# Reading a minibinder interface, swap by swap

A histidine stands on a loop of the target, an RNase H type-1 domain-containing protein, with a helix methionine and arginine just before it. A 94-residue minibinder is modelled against this site and the neighbouring strands.

Target sequence: MQKVDVFIQTTAKGPVIKKHTAYMYVLKIVINGKEFIRNGKGTLENVTENQATLQAIIHALMRFHENCEIRINTSCEHVLNSCRNAWPQQWEKAGWTKANGKEVKNADLWQQYLNVSCGHVISWSDSAHEFTKYMEYELKKMEESWTK

Starting binder: DEDEDEELLSNIIIDDFDDNFSEKDDEDFLKDYGEDYEKISKELEEKGLTDFLDIVRFFYKNYDSYDIFKSGISFETFVFQFLRLYFRRLAENR

Folding the sequences together gives this model.
Amino acid sequence: MQKVDVFIQTTAKGPVIKKHTAYMYVLKIVINGKEFIRNGKGTLENVTENQATLQAIIHALMRFHENCEIRINTSCEHVLNSCRNAWPQQWEKAGWTKANGKEVKNADLWQQYLNVSCGHVISWSDSAHEFTKYMEYELKKMEESWTK
Amino acid sequence: DEDEDEELLSNIIIDDFDDNFSEKDDEDFLKDYGEDYEKISKELEEKGLTDFLDIVRFFYKNYDSYDIFKSGISFETFVFQFLRLYFRRLAENR
Repeated sequence: MQKVDVFIQTTAKGPVIKKHTAYMYVLKIVINGKEFIRNGKGTLENVTENQATLQAIIHALMRFHENCEIRINTSCEHVLNSCRNAWPQQWEKAGWTKANGKEVKNADLWQQYLNVSCGHVISWSDSAHEFTKYMEYELKKMEESWTK
Repeated sequence: DEDEDEELLSNIIIDDFDDNFSEKDDEDFLKDYGEDYEKISKELEEKGLTDFLDIVRFFYKNYDSYDIFKSGISFETFVFQFLRLYFRRLAENR
């Protein structure tokens, strides 16, 4: 299985505020010692940080047409923790209902995530990386283009 | 050999992916592409295609045969909006 790093970043801040948001992902693939870098960007209407992060991951994984060993980097704590604990898989099995009977928030996005990630071997990281400043700069440019 | 490396990369990811995605509302999408959505959805159901990766490969393999990609909508935008509706439809029919 080919190893790929996927780096995710958005302009969204925090779990409560919904706003017009930019996302960016970077794919890093090493073949025969050579790095191949690809990225993707988009805009989202009226989303929270969790929603924007899930959307960015979905779009990044839509780009694959082979099963890979994928390490996903994100600073979004809720998405990171949920995936590390395999909660989305448990929620799907339980019909998107929590143990207390309440509905899982963003169940439709979590279902889409499970659909696109099926067949890959997924791992998670939250560490700083070589693209952090580049992605911050690119996202800031996108955000500035619609606020002026 | 660099040509071999690029060929290996193209076997892993879609290289010509649109980097200007802007989400459409489902109602707006269906207004413009509802007939295409229904036709393709029936084709996928007839072929038994329900796995996300298999469906993306289906679209990628048949890209040149769909007029919708020649007339303005990007591959990423159409496939994302399509799959959101298609998987919702599959879930409702369970």

Every structure and outcome here is computed, with effects on binding inferred from the scores of predicted complexes rather than measured. Each variant is built on the best design so far, called the template. Swapped residues belong to the binder, and the partners they touch belong to the target.

## 1. Leu53Tyr

Q: Leu53, in the binder's third helix, rests against the target's His65. What does tyrosine do here?

A: The variant scores below the template and is dropped. It yields no reliable pose, so its contacts cannot be read, and a clash from the rigid ring is only a guess.

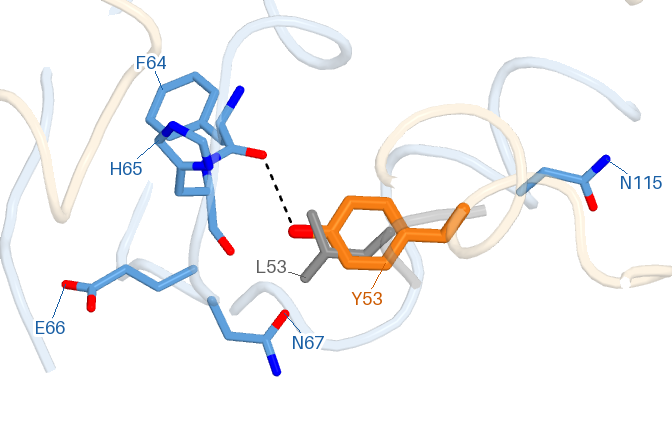
Leu53Tyr near target His65, Glu66 and Asn67, with the old side chain gray, the new one orange and target residues blue. Dashes in these pictures mark polar contacts in a single prediction; only those that persist from model to model count as bonds in the text.

## 2. Asp5Glu/Val56Asn

Q: Asp5, in the first helix, hydrogen-bonds to Asn32 and touches Phe36, while Val56, in the third, only grazes Met62. How does this pair of swaps fare?

A: Predicted affinity increases, and both swaps enter the template. Glu5 lies across Ile31, Asn32, Lys34 and Phe36. Asn56 hydrogen-bonds to the target backbone at Met62 and Phe64, which valine's side chain cannot do. This comparison alone cannot divide the credit.

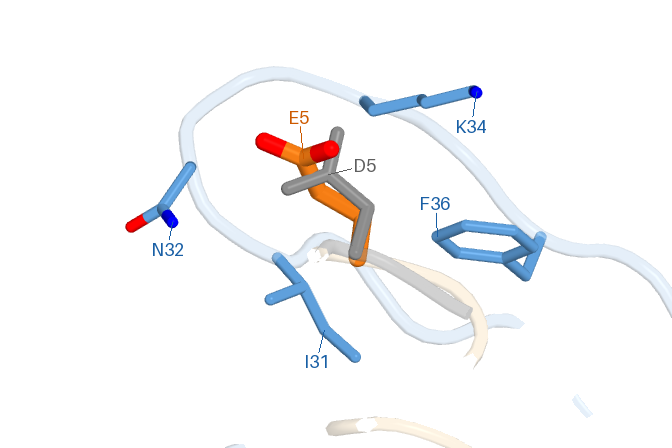
Asp5Glu beside target Ile31, Asn32, Lys34 and Phe36.

## 3. Phe17Asp/Arg84Ser

Q: Loop residue Phe17 leans on Arg63, and Arg84, in the fourth helix, meets Gln112. What follows when both shrink?

A: The modelled interaction gets weaker, so the template stays. Asp17 finds no lasting partner, despite a charge opposite to Arg63's, and Ser84 hardly reaches Gln112. Either loss could be responsible.

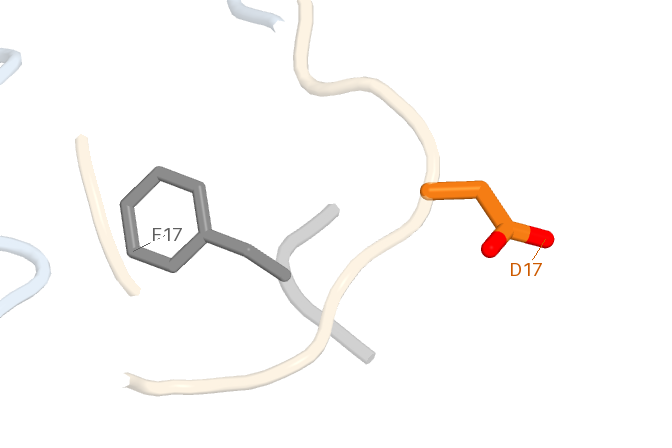
Phe17Asp, with the old binder laid onto the new pose and no target residue near enough to draw.

## 4. Phe80Leu

Q: Phe80, in the fourth helix, covers Ile58, His59, Met62 and Gln112. How does leucine compare?

A: It is inferior by the score and is discarded. Leu80 keeps only Met62, and the binder's Glu76 also loses His59. Leucine is hydrophobic too, but probably too small to span this helical surface.

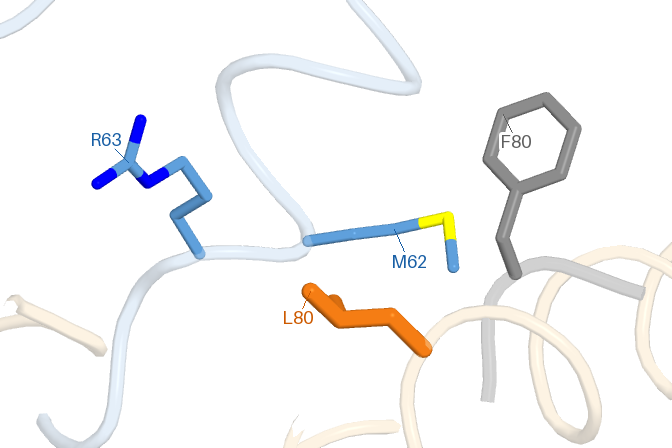
Phe80Leu near target Met62 and Arg63, with the old binder laid onto the new pose.

## 5. Ile14Glu/Phe21Thr

Q: Loop residue Ile14 hydrogen-bonds through its backbone to Arg63, and strand residue Phe21 sits against Leu44 and His59. What happens when both turn polar?

A: Predicted affinity decreases, and neither swap is kept. Glu14 adds hydrogen bonds to His65, while Thr21 bonds to the target's Tyr23 and the Thr43 backbone. These may not repay the lost aromatic packing, though the two effects cannot be separated.

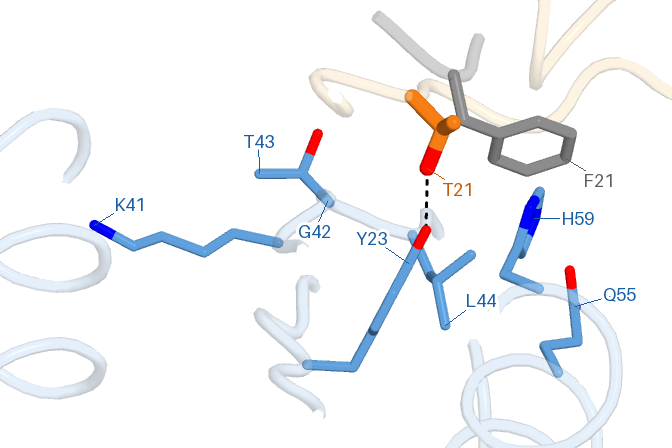
Phe21Thr among target Tyr23, Thr43, Leu44 and His59.

## 6. Phe87Tyr

Q: Phe87, in the fourth helix, lies against Asn115. What does an added hydroxyl change?

A: The score is about level, and the template stands. Tyr87 makes the same contact, and its hydroxyl appears to find no partner.

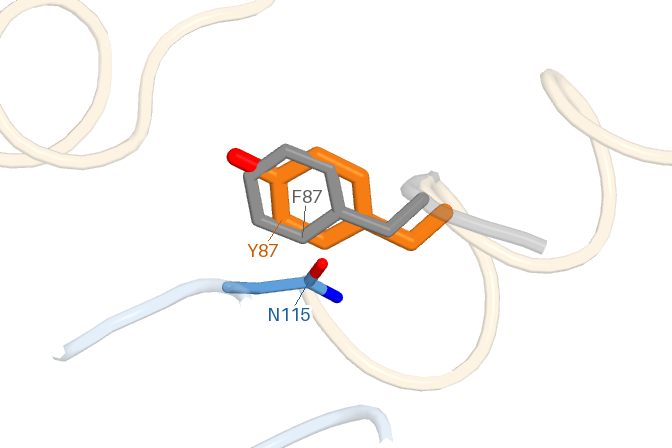
Phe87Tyr beside target Asn115.

## 7. Glu23Thr

Q: Glu23, in the second helix, hydrogen-bonds to Gln55. How does threonine perform?

A: This variant scores below the template and is set aside. Thr23 merely brushes Leu44 and is probably too short to reach Gln55.

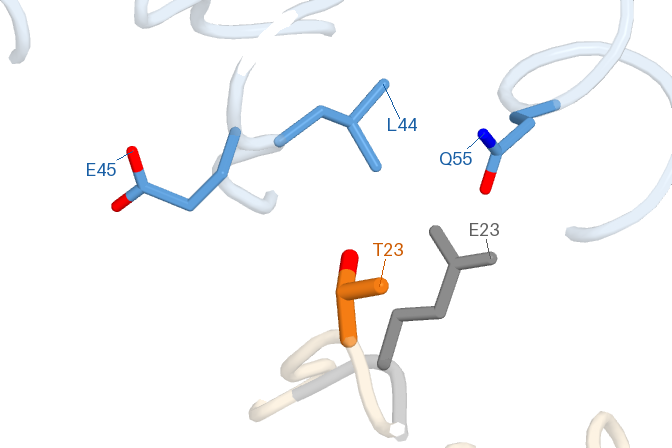
Glu23Thr near target Leu44, Glu45 and Gln55.

## 8. Leu9Ala

Q: Leu9, in the first helix, contacts the hydrophobic strand residues Ile29, Ile31 and Phe36. What comes of trimming it?

A: Predicted affinity hardly moves, and Leu9 stays. Ala9 touches only Phe36, but the binder's Glu5 and Glu6 gain salt bridges to Lys34 and Arg38, which may offset the lost packing.

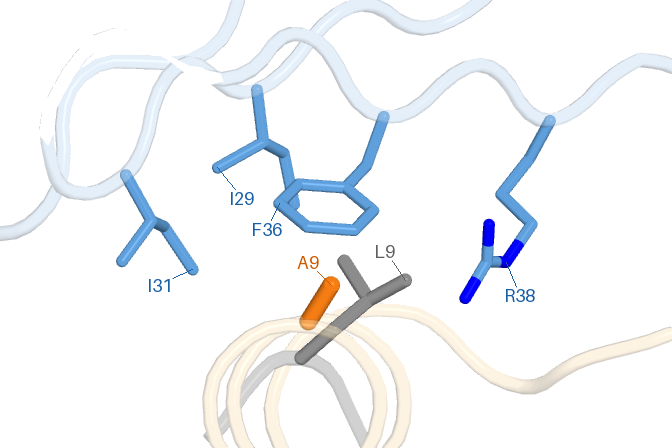
Leu9Ala facing target Ile29, Ile31, Phe36 and Arg38.

## 9. Glu5Asp

Q: Glu5 spans Ile31, Asn32, Lys34 and Phe36. What happens on returning to aspartate?

A: The two score about the same, so Glu5 remains. Asp5 recovers its hydrogen bond to Asn32 and still touches Phe36. Because this variant differs from the start only by Val56Asn, that swap likely supplied the gain in variant 2.

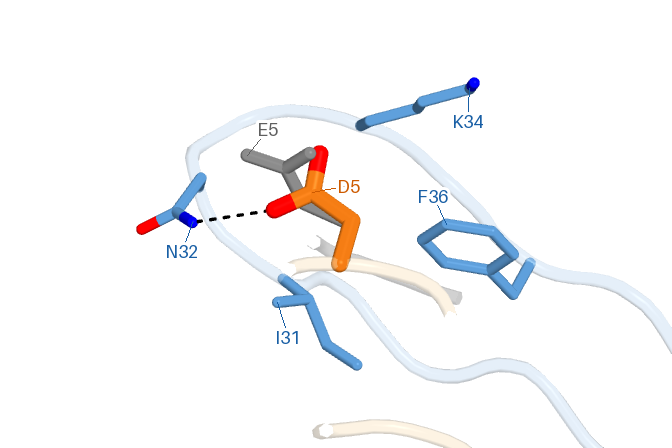
Glu5Asp beside target Ile31, Asn32, Lys34 and Phe36.

## 10. Glu5Leu/Phe80Glu

Q: Glu5 lies on the patch from Ile31 to Phe36, and Phe80 covers Ile58, His59, Met62 and Gln112. What if the first loses a charge and the second gains one?

A: The modelled interaction weakens, and the pair is rejected. Leu5 keeps the same partners, whereas Glu80 scarcely meets His59 and Met62. Variant 4 makes the missing ring the likelier cause, though neither swap is isolated here.

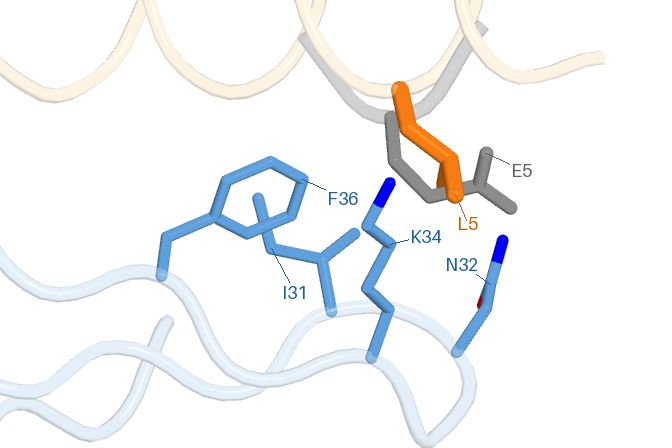
Glu5Leu against target Ile31, Asn32, Lys34 and Phe36.

## 11. Leu53Lys

Q: In the current template, Leu53 touches His65, Glu66 and Asn67. How does lysine fare?

A: Predicted affinity increases greatly, making this the new template. Lys53 keeps those partners, reaches His120, and hydrogen-bonds to Asn67 and the Cys118 backbone. Its flexible chain and terminal amine seem to suit this polar loop region better than leucine or a stiff tyrosine. The binder's Asp19 also gains a hydrogen bond to Tyr25.

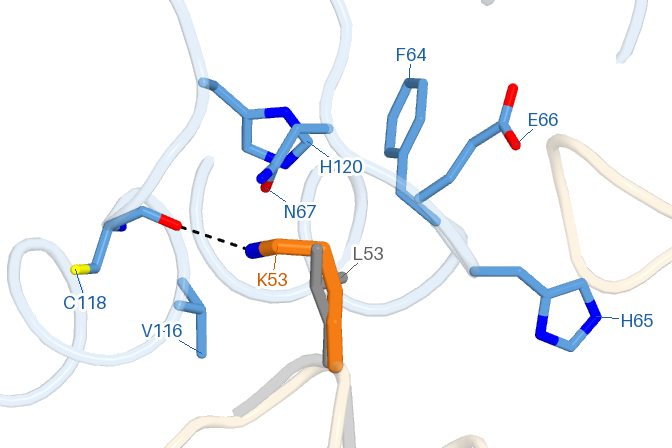
Leu53Lys among target His65, Glu66, Asn67, Cys118 and His120.

## 12. Arg84Ile

Q: Arg84 now lies along His59 and Met62. What is the effect of isoleucine?

A: The variant scores far below the template and is dropped. Ile84 leaves both partners and only skims Gln112. Like serine, it probably lacks the reach of arginine.

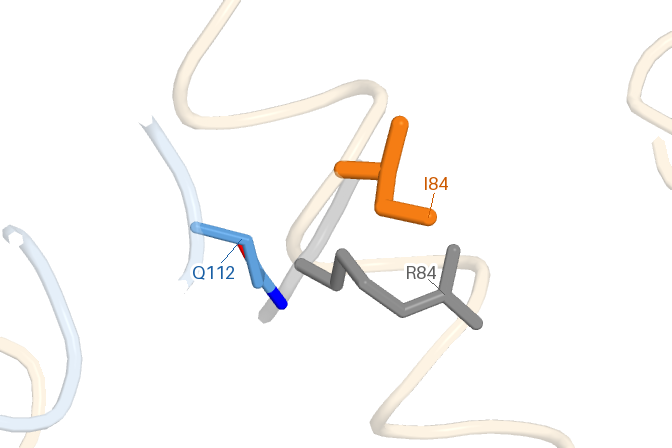
Arg84Ile near target Gln112, with the old binder laid onto the new pose.

## 13. Asp15Gln/Tyr60Phe

Q: Loop residue Asp15 forms a salt bridge with Arg38, and Tyr60, in the third helix, touches His65. What results from removing a charge and a hydroxyl?

A: The modelled interaction gets much weaker, and the template is retained. Gln15 hydrogen-bonds to Arg38 and, through its backbone, to Arg63, but cannot pair charges. Phe60 has no stable target contact. Either swap, or both, could explain the fall.

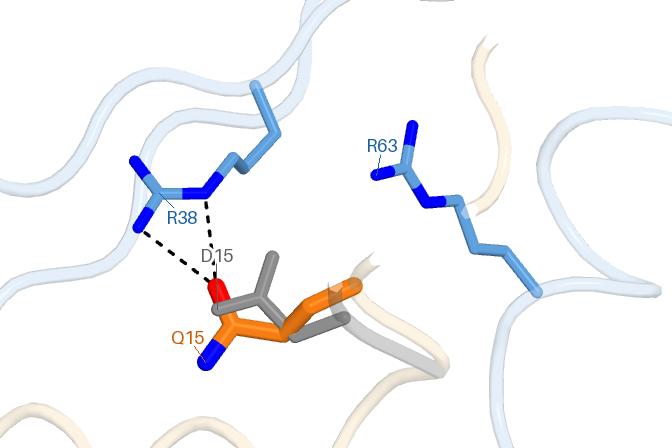
Asp15Gln beside target Arg38 and Arg63.

## 14. Phe21Tyr

Q: Phe21 pairs its backbone with Lys41 and Thr43, and its ring meets Leu44 and His59. How does tyrosine compare?

A: Neither is superior by the score, so Phe21 stays. Tyr21 loses His59 but preserves the strand pairing and the Leu44 contact, which apparently suffice.

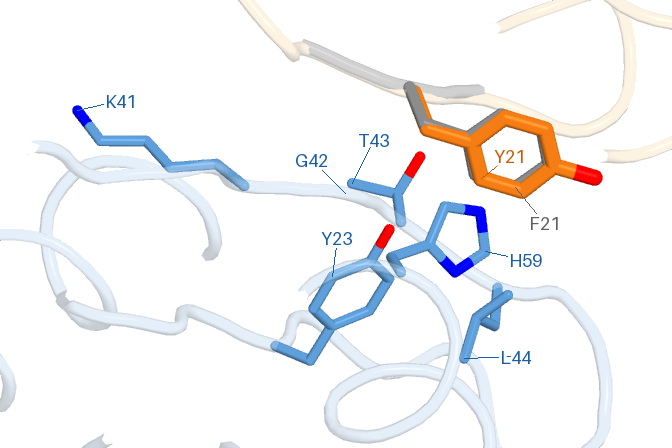
Phe21Tyr near target Lys41, Thr43, Leu44 and His59.

## 15. Phe17Pro

Q: Phe17 rests on Arg63. What does proline do in this loop?

A: Predicted affinity decreases sharply, and the swap is discarded. Pro17, like Asp17 earlier, holds no steady contact, suggesting that the ring against arginine matters. Proline may also distort the loop, since the binder's Ile13 loses its backbone hydrogen bond to His65.

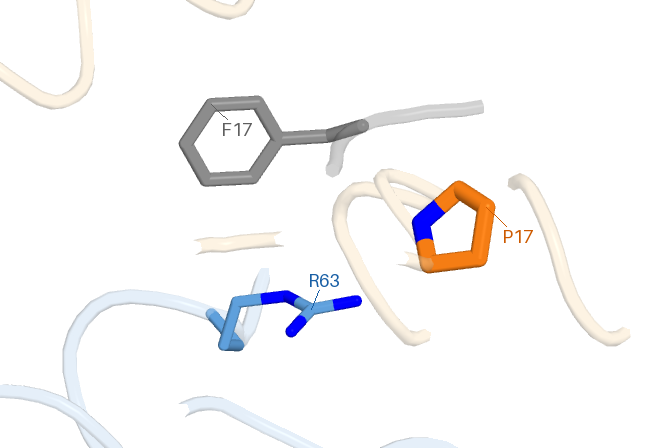
Phe17Pro near target Arg63, with the old binder laid onto the new pose.

## 16. Phe52Ile

Q: Phe52, in the third helix, contacts Met62 and Val116. What happens with isoleucine?

A: It is superior by the score and joins the template. Ile52 keeps only Met62, so its own contacts do not explain the gain. A smaller side chain may let the binder settle differently: its Phe87 now reaches Val116, and its Asp15 adds a salt bridge to Arg63.

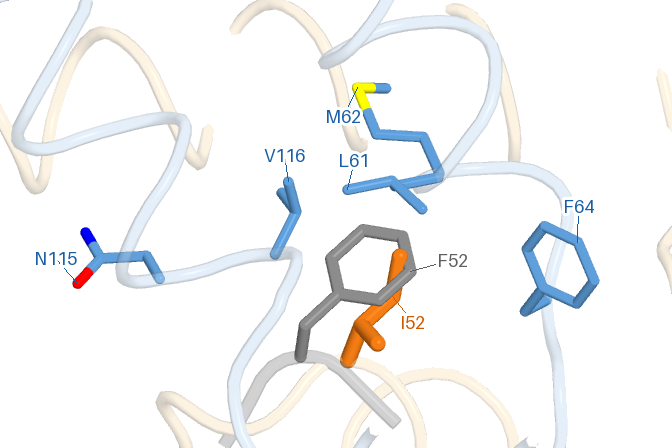
Phe52Ile near target Leu61, Met62, Phe64 and Val116.

## The best design and what this target wants

Variant 16 is the best overall, carrying Asp5Glu/Phe52Ile/Leu53Lys/Val56Asn. It scores far above the start, with a confidently predicted interface.

Final binder: DEDEEEELLSNIIIDDFDDNFSEKDDEDFLKDYGEDYEKISKELEEKGLTDIKDINRFFYKNYDSYDIFKSGISFETFVFQFLRLYFRRLAENR

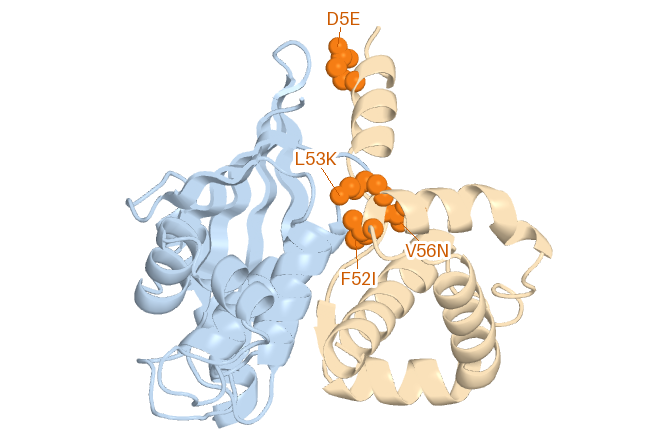
The final complex, with the target pale blue, the binder pale orange and side chains that differ from the start as orange spheres.

Around the target's His65 loop, the predictions favor hydrogen-bonding side chains: a long, flexible lysine at binder position 53 and probably asparagine at 56, which bonds to His65 itself in the final model. Against the helix bearing His59, Met62 and Arg63, they favor phenylalanine at 17 and 80, arginine at 84 and the more compact isoleucine at 52.

Along the target's strands, the models support a glutamate at binder position 23 and, less certainly, an aromatic ring at 21 and an acid at 15 facing Arg38. Binder residues 12 to 14 hold Arg63 and His65 through backbone hydrogen bonds. Positions 5, 9 and 87 tolerate modest changes.

The predictions disfavor tyrosine at 53, proline at 17, the Asp15Gln/Tyr60Phe pair, and shorter side chains at 23, 80 or 84.